User: The target is an RNA-binding protein from Gammaproteobacteria: MVIMLFNVPADASVDELRDFLAGHGMSDASDLELVPGDGSQPAATFRLPVSASVAETVAEHLKGKVWREHVLGAQALLMTSH

The starting antibody Fv, numbered sequentially along each chain, is: VH: QVQLVQSGAEVKKPGSSVKVSCKASGYTSSLNLMHWVRQAPGQGLEWIGYIMPPFDLTEYNQKFKDKATITADESTNTAYMELSSLRSEDTAVYYCARDDEDGLYWGQGTLVTVSS VL: DIQMTQSPSTLSASVGDRVTITCSASSSVKDYHWYQQKPGKAPKLLIYTVSNLASGVPARFSGSGSGTEFTLTISSLQPDDFATYYCHQEYKGKSTFGQGTKVEVK

This is the structural model for those sequences.
Amino acid sequence: MVIMLFNVPADASVDELRDFLAGHGMSDASDLELVPGDGSQPAATFRLPVSASVAETVAEHLKGKVWREHVLGAQALLMTSH
Amino acid sequence: QVQLVQSGAEVKKPGSSVKVSCKASGYTSSLNLMHWVRQAPGQGLEWIGYIMPPFDLTEYNQKFKDKATITADESTNTAYMELSSLRSEDTAVYYCARDDEDGLYWGQGTLVTVSS
Amino acid sequence: DIQMTQSPSTLSASVGDRVTITCSASSSVKDYHWYQQKPGKAPKLLIYTVSNLASGVPARFSGSGSGTEFTLTISSLQPDDFATYYCHQEYKGKSTFGQGTKVEVK
Repeated sequence: MVIMLFNVPADASVDELRDFLAGHGMSDASDLELVPGDGSQPAATFRLPVSASVAETVAEHLKGKVWREHVLGAQALLMTSH
Repeated sequence: QVQLVQSGAEVKKPGSSVKVSCKASGYTSSLNLMHWVRQAPGQGLEWIGYIMPPFDLTEYNQKFKDKATITADESTNTAYMELSSLRSEDTAVYYCARDDEDGLYWGQGTLVTVSS
Repeated sequence: DIQMTQSPSTLSASVGDRVTITCSASSSVKDYHWYQQKPGKAPKLLIYTVSNLASGVPARFSGSGSGTEFTLTISSLQPDDFATYYCHQEYKGKSTFGQGTKVEVK
């Protein structure tokens, strides 16, 4: 399952994202990617080997968490079939 | 190849409490949802609640909010469910079930009998 | 809370029959599963995420549906298939099961 984070720090690195996720119990996260947006709200994606229900629960838990003074949004992505 | 092994059957008196354990063995992800489900004799499956240990996050079916307490010990990969103020209608098989990417994988069940 | 309603509650069938079990949800959900349970045993996963066959499950089992209506089909019933079947949904970790469908010998 893929999870998207919103409002990540614009200058974040993949290594910083990995450390953040590991600090929240997501050491199994893979395919970490910083999504170049239009610059208005930087995003990131990562993959967890979990069900859609678990991914939705993780996203709900991450909403409102603070990372480097940024309040995160989060969403489990629906396109996991195929 | 995660296996879930539950503690043995219990016989309890009304008004007492019981704590059922569920130990996960084999490879375990750092993220998991451990559910507890009950099945009274001749009845269907009822979801009790879950724990997500990395977040110390629990959720309960409202029916069981004042009956069940779900905990975990991450160092031993063991989840627990305690049932309080036992009554005869609490007689059931209690299952733990791990939420994985393919749905639920179940323990063998623990029969709790509340007699009298 | 989402409610799951299975139909029928009991089904009498013979070996070789096509069996269809239906599950209706009170609202649209995407994370639907089907379980088989035999007396004295824990439930066993058959179908996950609507239509995916679990490992080791015979190809005669199939799942379909979307939105609020879901079906489990056994194309040609075998002696090993006499059991109780449950539909299951999850949303943000919260689980709901159907009341079960007992498939028994006619």

Advisor: Every structure and effect discussed here comes from computational prediction, not measurement.

User: If the starting design, our reference, acquires light-chain Y91->L, which way does binding move?

Advisor: Probably nowhere; it is predicted to stay flat. In CDR-L3, Y91 rests against target E56, while leucine only grazes S53 and E56. The ring's contact seems dispensable, and the reference stays.

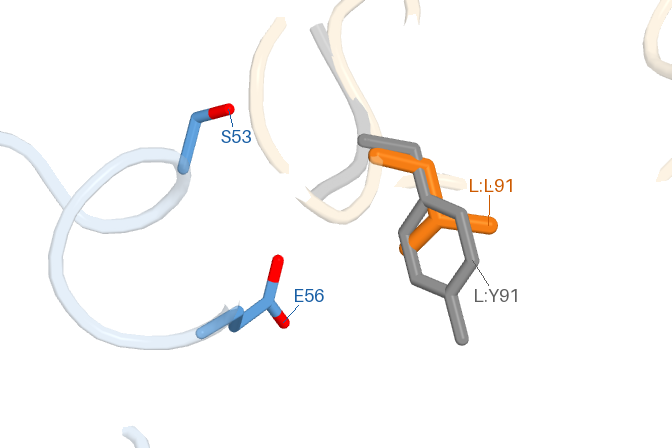
Light-chain Y91->L near target S53 and E56, with the old side chain gray, the new one orange and target residues blue. Dashes in these pictures mark polar contacts in a single prediction; the description keeps to bonds found in a majority of the models.

User: Is binding gained or reduced with heavy-chain S30->K?

Advisor: Neither; predicted binding is about unchanged. This CDR-H1 serine hydrogen-bonds to the backbone of target G25. Lysine gives that up and only brushes target D28, forming no salt bridge, and heavy-chain S29 loses its bond to D28. These loop bonds apparently matter little, and the reference stands.

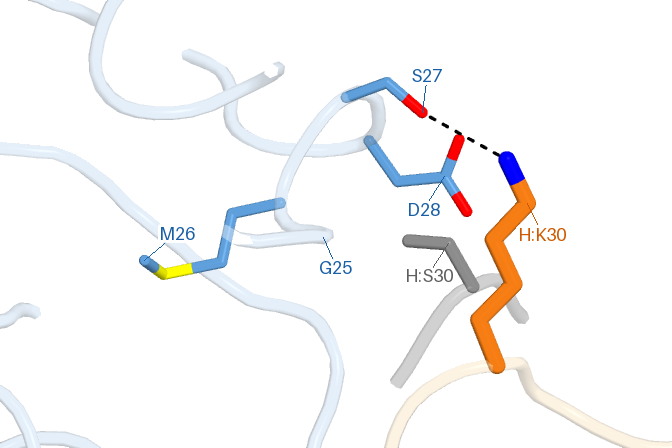
Heavy-chain S30->K beside target G25, M26, S27 and D28.

User: In which direction does heavy-chain M52->W push binding?

Advisor: Sharply downward in the prediction, so it is dropped. M52, in CDR-H2, lies against T57 and V58 on a target helix. The mutant has no reliable modelled placement, but a rigid indole plausibly cannot fit where flexible methionine does.

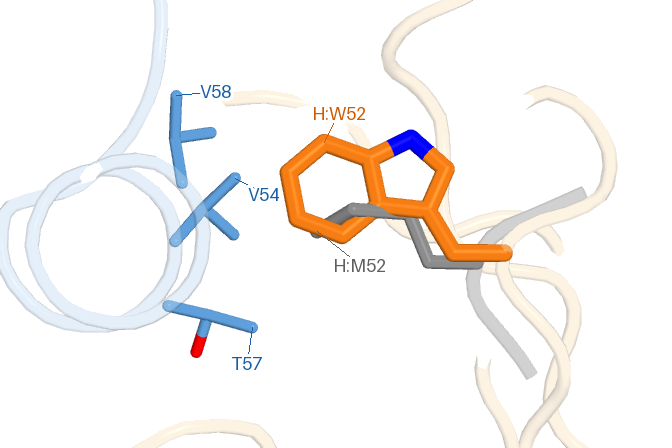
Heavy-chain M52->W with target V54, T57 and V58.

User: Is the mutant with heavy-chain L31->Y and L57->F predicted to be the better binder?

Advisor: No, predicted comparable. L31, in CDR-H1, nestles against hydrophobic target M26, L48 and V58; tyrosine instead hydrogen-bonds to D28 and touches P49 and V50. In CDR-H2, L57 scarcely reaches target T57, whereas phenylalanine meets H24, V58, H61, L62 and K65. The pose shifts and heavy-chain S29 and S30 lose their hydrogen bonds, so gains may offset losses. Neither substitution is kept.

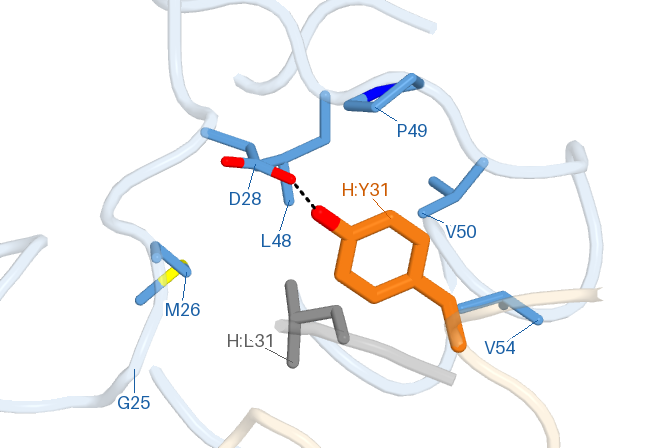
Heavy-chain L31->Y among target M26, D28, L48, P49 and V50.

User: Does the mutant with heavy-chain L31->I and light-chain G93->L bind less well than the reference?

Advisor: Yes, less well by prediction, and it is set aside. Originally, L31 fills its hydrophobic patch and the backbone of G93, in CDR-L3, hydrogen-bonds to target S53 and T57. The mutant's pose is too uncertain to read. Isoleucine's branching or bulk in place of glycine could be responsible.

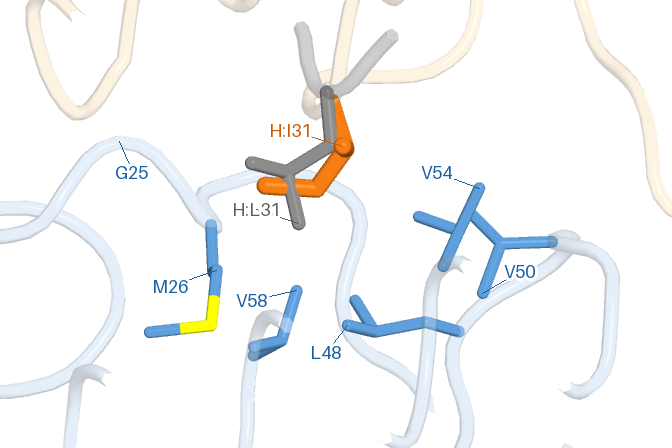
Heavy-chain L31->I near target M26, L48 and V58.

User: Before I order heavy-chain F55->P, does it hurt binding?

Advisor: Yes, predicted binding suffers badly, so the reference holds. F55, in CDR-H2, covers target H24, V58 and H61. No dependable pose emerges with proline, which probably lacks the reach and may distort the loop.

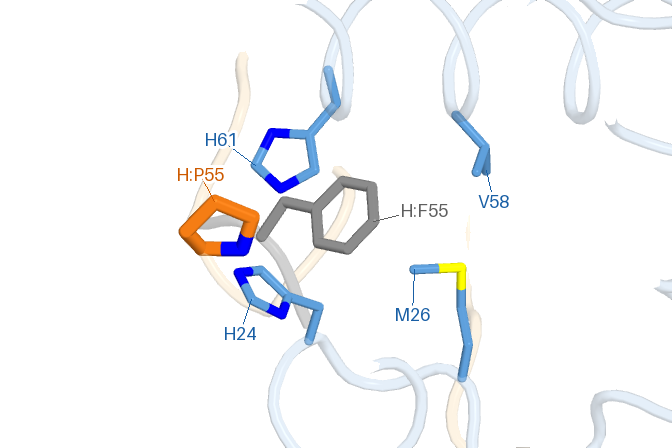
Heavy-chain F55->P with target H24, M26, V58 and H61.

User: Suppose the reference acquires heavy-chain N32->Y and light-chain E90->D. Where does binding go?

Advisor: Upward, the prediction says, making this the new reference. N32, in CDR-H1, has no stable target contact, and tyrosine just grazes V54. In CDR-L3, E90 leans on target S53, and the shorter aspartate adds a hydrogen bond to it. Heavy-chain S30 also trades target G25 for D28. The bond to S53 may help, but neither substitution is tested alone.

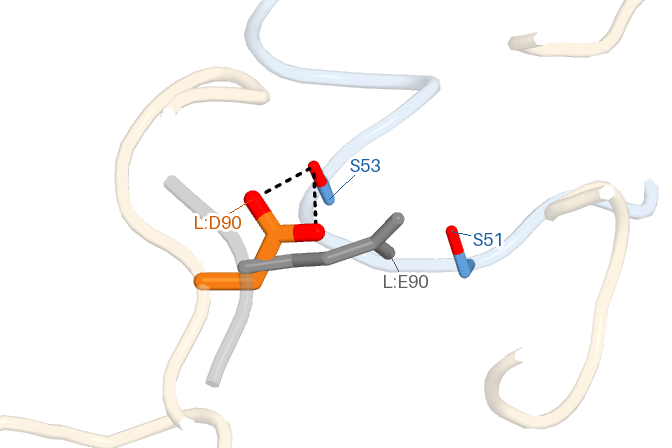
Light-chain E90->D beside target S51 and S53.

User: Is binding gained or reduced with heavy-chain L31->F and Y32->R?

Advisor: Greatly reduced, as modelled, so both are discarded. L31 sits against target L48, while phenylalanine finds no lasting contact. Arginine replaces tyrosine's light touch on target V54 with a salt bridge to D28 and contact with V50. Heavy-chain S30 and light-chain K92 lose hydrogen bonds. The salt bridge evidently cannot rescue the pair, though the blame cannot be divided.

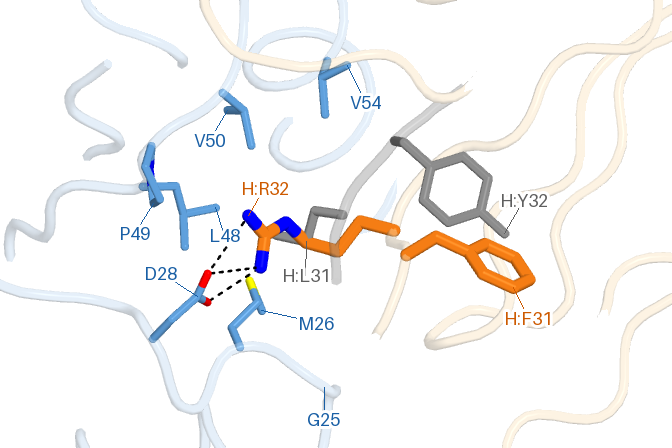
Heavy-chain L31->F and Y32->R near target D28, L48, V50 and V54.

User: Which way does heavy-chain F55->L push binding?

Advisor: Nowhere; predicted binding stays put, as does the reference. Of phenylalanine's target partners H24, V58 and H61, leucine keeps only H61. Unlike proline, it offers a projecting hydrophobic side chain without constraining the backbone, which may suffice.

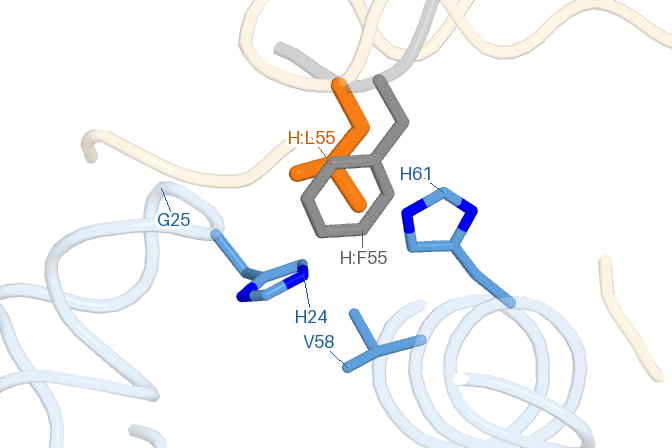
Heavy-chain F55->L with target H24, V58 and H61.

User: Is the heavy-chain P54->S mutant predicted to be the better binder?

Advisor: Yes, predicted better, and it becomes the reference. Neither residue at this CDR-H2 position steadily touches the target. Heavy-chain S30 even loses its bond to target D28, and heavy-chain Y50 its contact with T57. The contacts don't explain the gain; perhaps removing proline lets the loop relax.

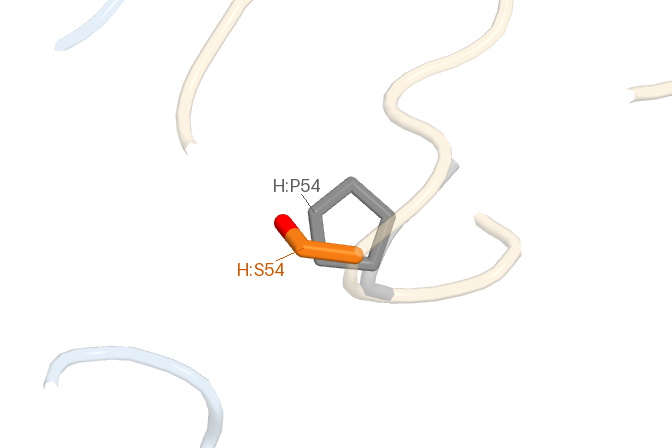
Heavy-chain P54->S, with no target residue close enough to draw.

User: Does heavy-chain L31->S bind less well than the reference?

Advisor: Yes, far less well in the prediction, so leucine stays. Serine swaps packing against target M26 and L48 for a hydrogen bond to D28. New contacts elsewhere, including heavy-chain L57 with target H61, don't compensate. A small polar residue probably leaves the hydrophobic patch poorly covered.

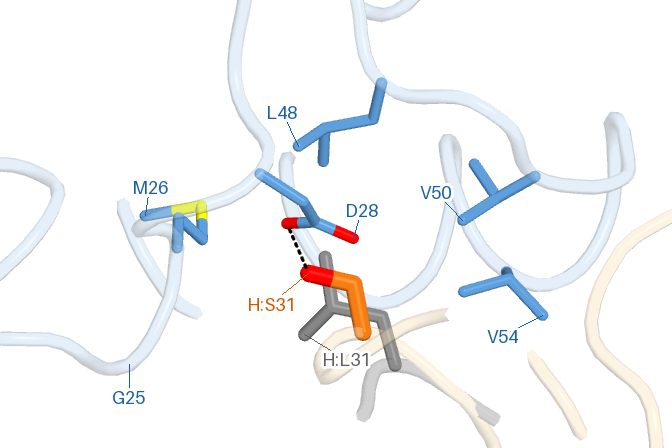
Heavy-chain L31->S near target M26, D28 and L48.

User: Before light-chain V29->I and K30->S go on the order sheet, do they hurt binding?

Advisor: No, they are predicted to help, and both enter the reference. In CDR-L1, neither valine nor isoleucine at 29 holds a target contact, and serine gives up K30's contact with target L78. Heavy-chain Y50 regains target T57. The benefit may be indirect, through loop shape, and cannot be assigned to either substitution.

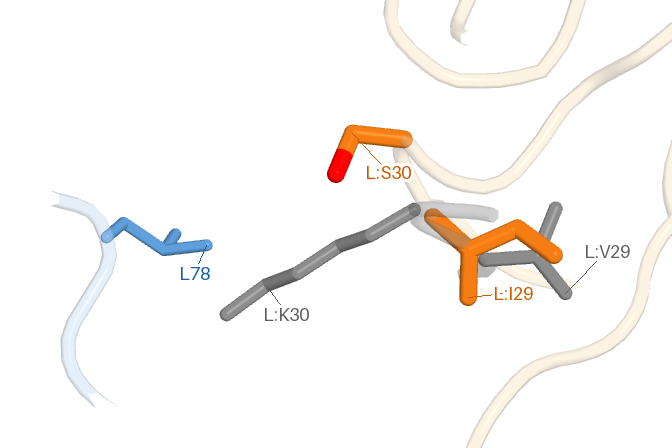
Light-chain V29->I and K30->S with target L78.

User: If the reference takes on heavy-chain M52->Y and D100->S, how does binding move?

Advisor: Steeply downward, by prediction, so neither is adopted. Tyrosine contacts target V54 and V58 instead of methionine's T57 and V58. In CDR-H3, serine preserves D100's backbone-to-backbone hydrogen bond with target S51. The pose shifts, separating heavy-chain L31 from target L48 and heavy-chain Y50 from T57. Tyrosine looks the likelier cause.

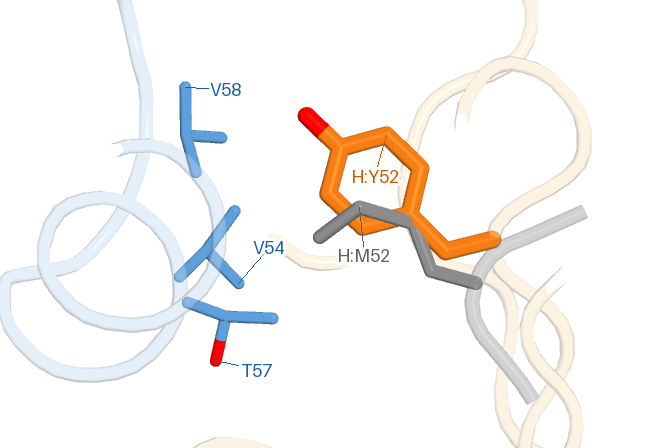
Heavy-chain M52->Y, from the double mutant, with target V54, T57 and V58.

User: Is binding gained or reduced with heavy-chain M52->Y alone?

Advisor: Heavily reduced in the model, so tyrosine is enough to do the damage. It again trades target T57 for V54, and the same L31 and Y50 contacts disappear, although heavy-chain E101 reaches target P49 and V50. Together with tryptophan, this suggests a bulky ring here disrupts its neighbors' packing. Methionine stays.

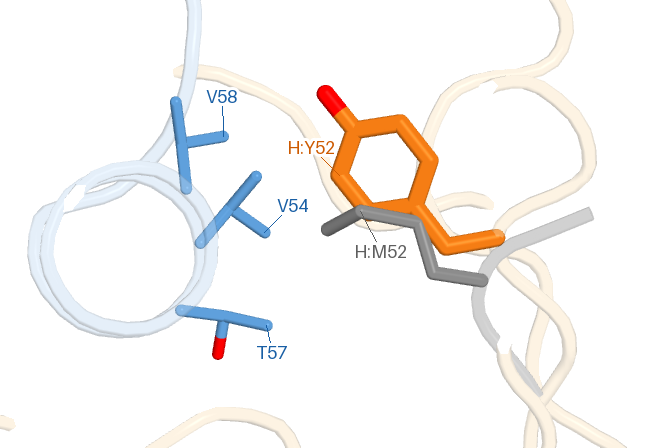
Heavy-chain M52->Y alone, beside target V54, T57 and V58.

User: In which direction do heavy-chain F55->L and light-chain G93->L push binding?

Advisor: Far downward, as computed, and both are left out. L55 retains phenylalanine's contacts with target V58 and H61. L93 presses against target S53 and T57 but loses glycine's backbone bond to S53. Heavy-chain Y50, M52 and D100 also lose contacts. Since F55->L is neutral in an earlier reference, crowding by L93 is the likelier explanation, though it is never tested alone.

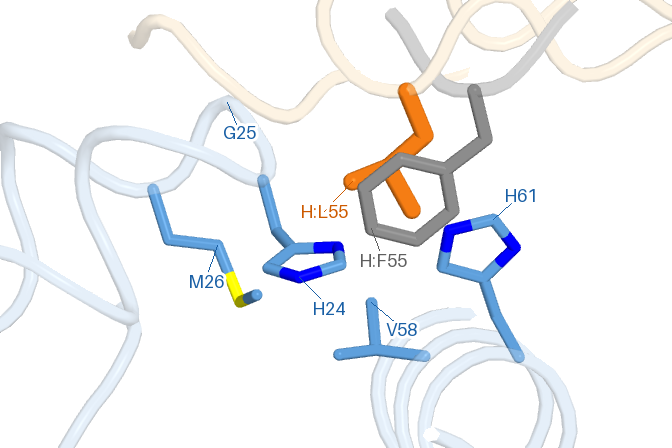
Heavy-chain F55->L near target H24, V58 and H61.

User: Which design is best overall, and what does this target want?

Advisor: The best carries heavy-chain N32->Y and P54->S with light-chain V29->I, K30->S and E90->D. It is predicted to bind far better than the start, with moderate confidence in its interface: VH: QVQLVQSGAEVKKPGSSVKVSCKASGYTSSLYLMHWVRQAPGQGLEWIGYIMPSFDLTEYNQKFKDKATITADESTNTAYMELSSLRSEDTAVYYCARDDEDGLYWGQGTLVTVSS VL: DIQMTQSPSTLSASVGDRVTITCSASSSISDYHWYQQKPGKAPKLLIYTVSNLASGVPARFSGSGSGTEFTLTISSLQPDDFATYYCHQDYKGKSTFGQGTKVEVK

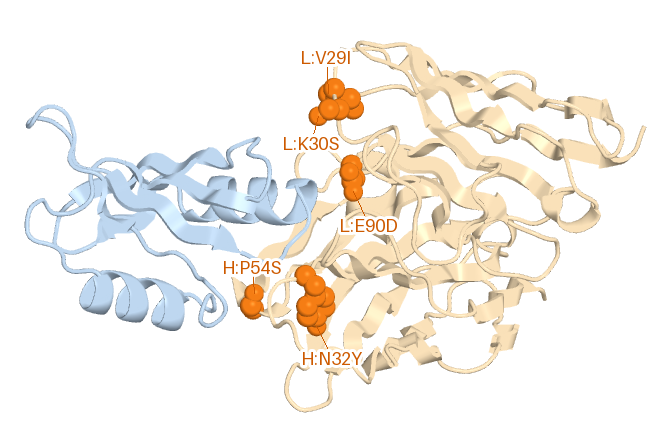
The final complex, with the target pale blue, the binder pale orange and side chains that differ from the start as orange spheres.

The predictions favor well-fitted hydrophobic side chains on the heavy chain: leucine at 31 against target M26 and L48, flexible methionine at 52 against T57 and V58, and phenylalanine at 55 against V58 and H61, where leucine can also serve. Heavy-chain L33 and Y50 add packing, while D99 and D100 hydrogen-bond to target S51, though these roles are not tested individually.

On the light chain, they favor aspartate at 90 and glycine at 93, close against target S53, with K92 forming a salt bridge to E60. Changes just outside the contact surface, at heavy-chain 54 and the light-chain 29 and 30 pair, also help in the models.

The predictions argue against bulky aromatics at heavy-chain 52, proline at 55, serine at 31 and probably leucine at light-chain 93. New polar contacts to target D28 appear to be a poor trade for hydrophobic packing.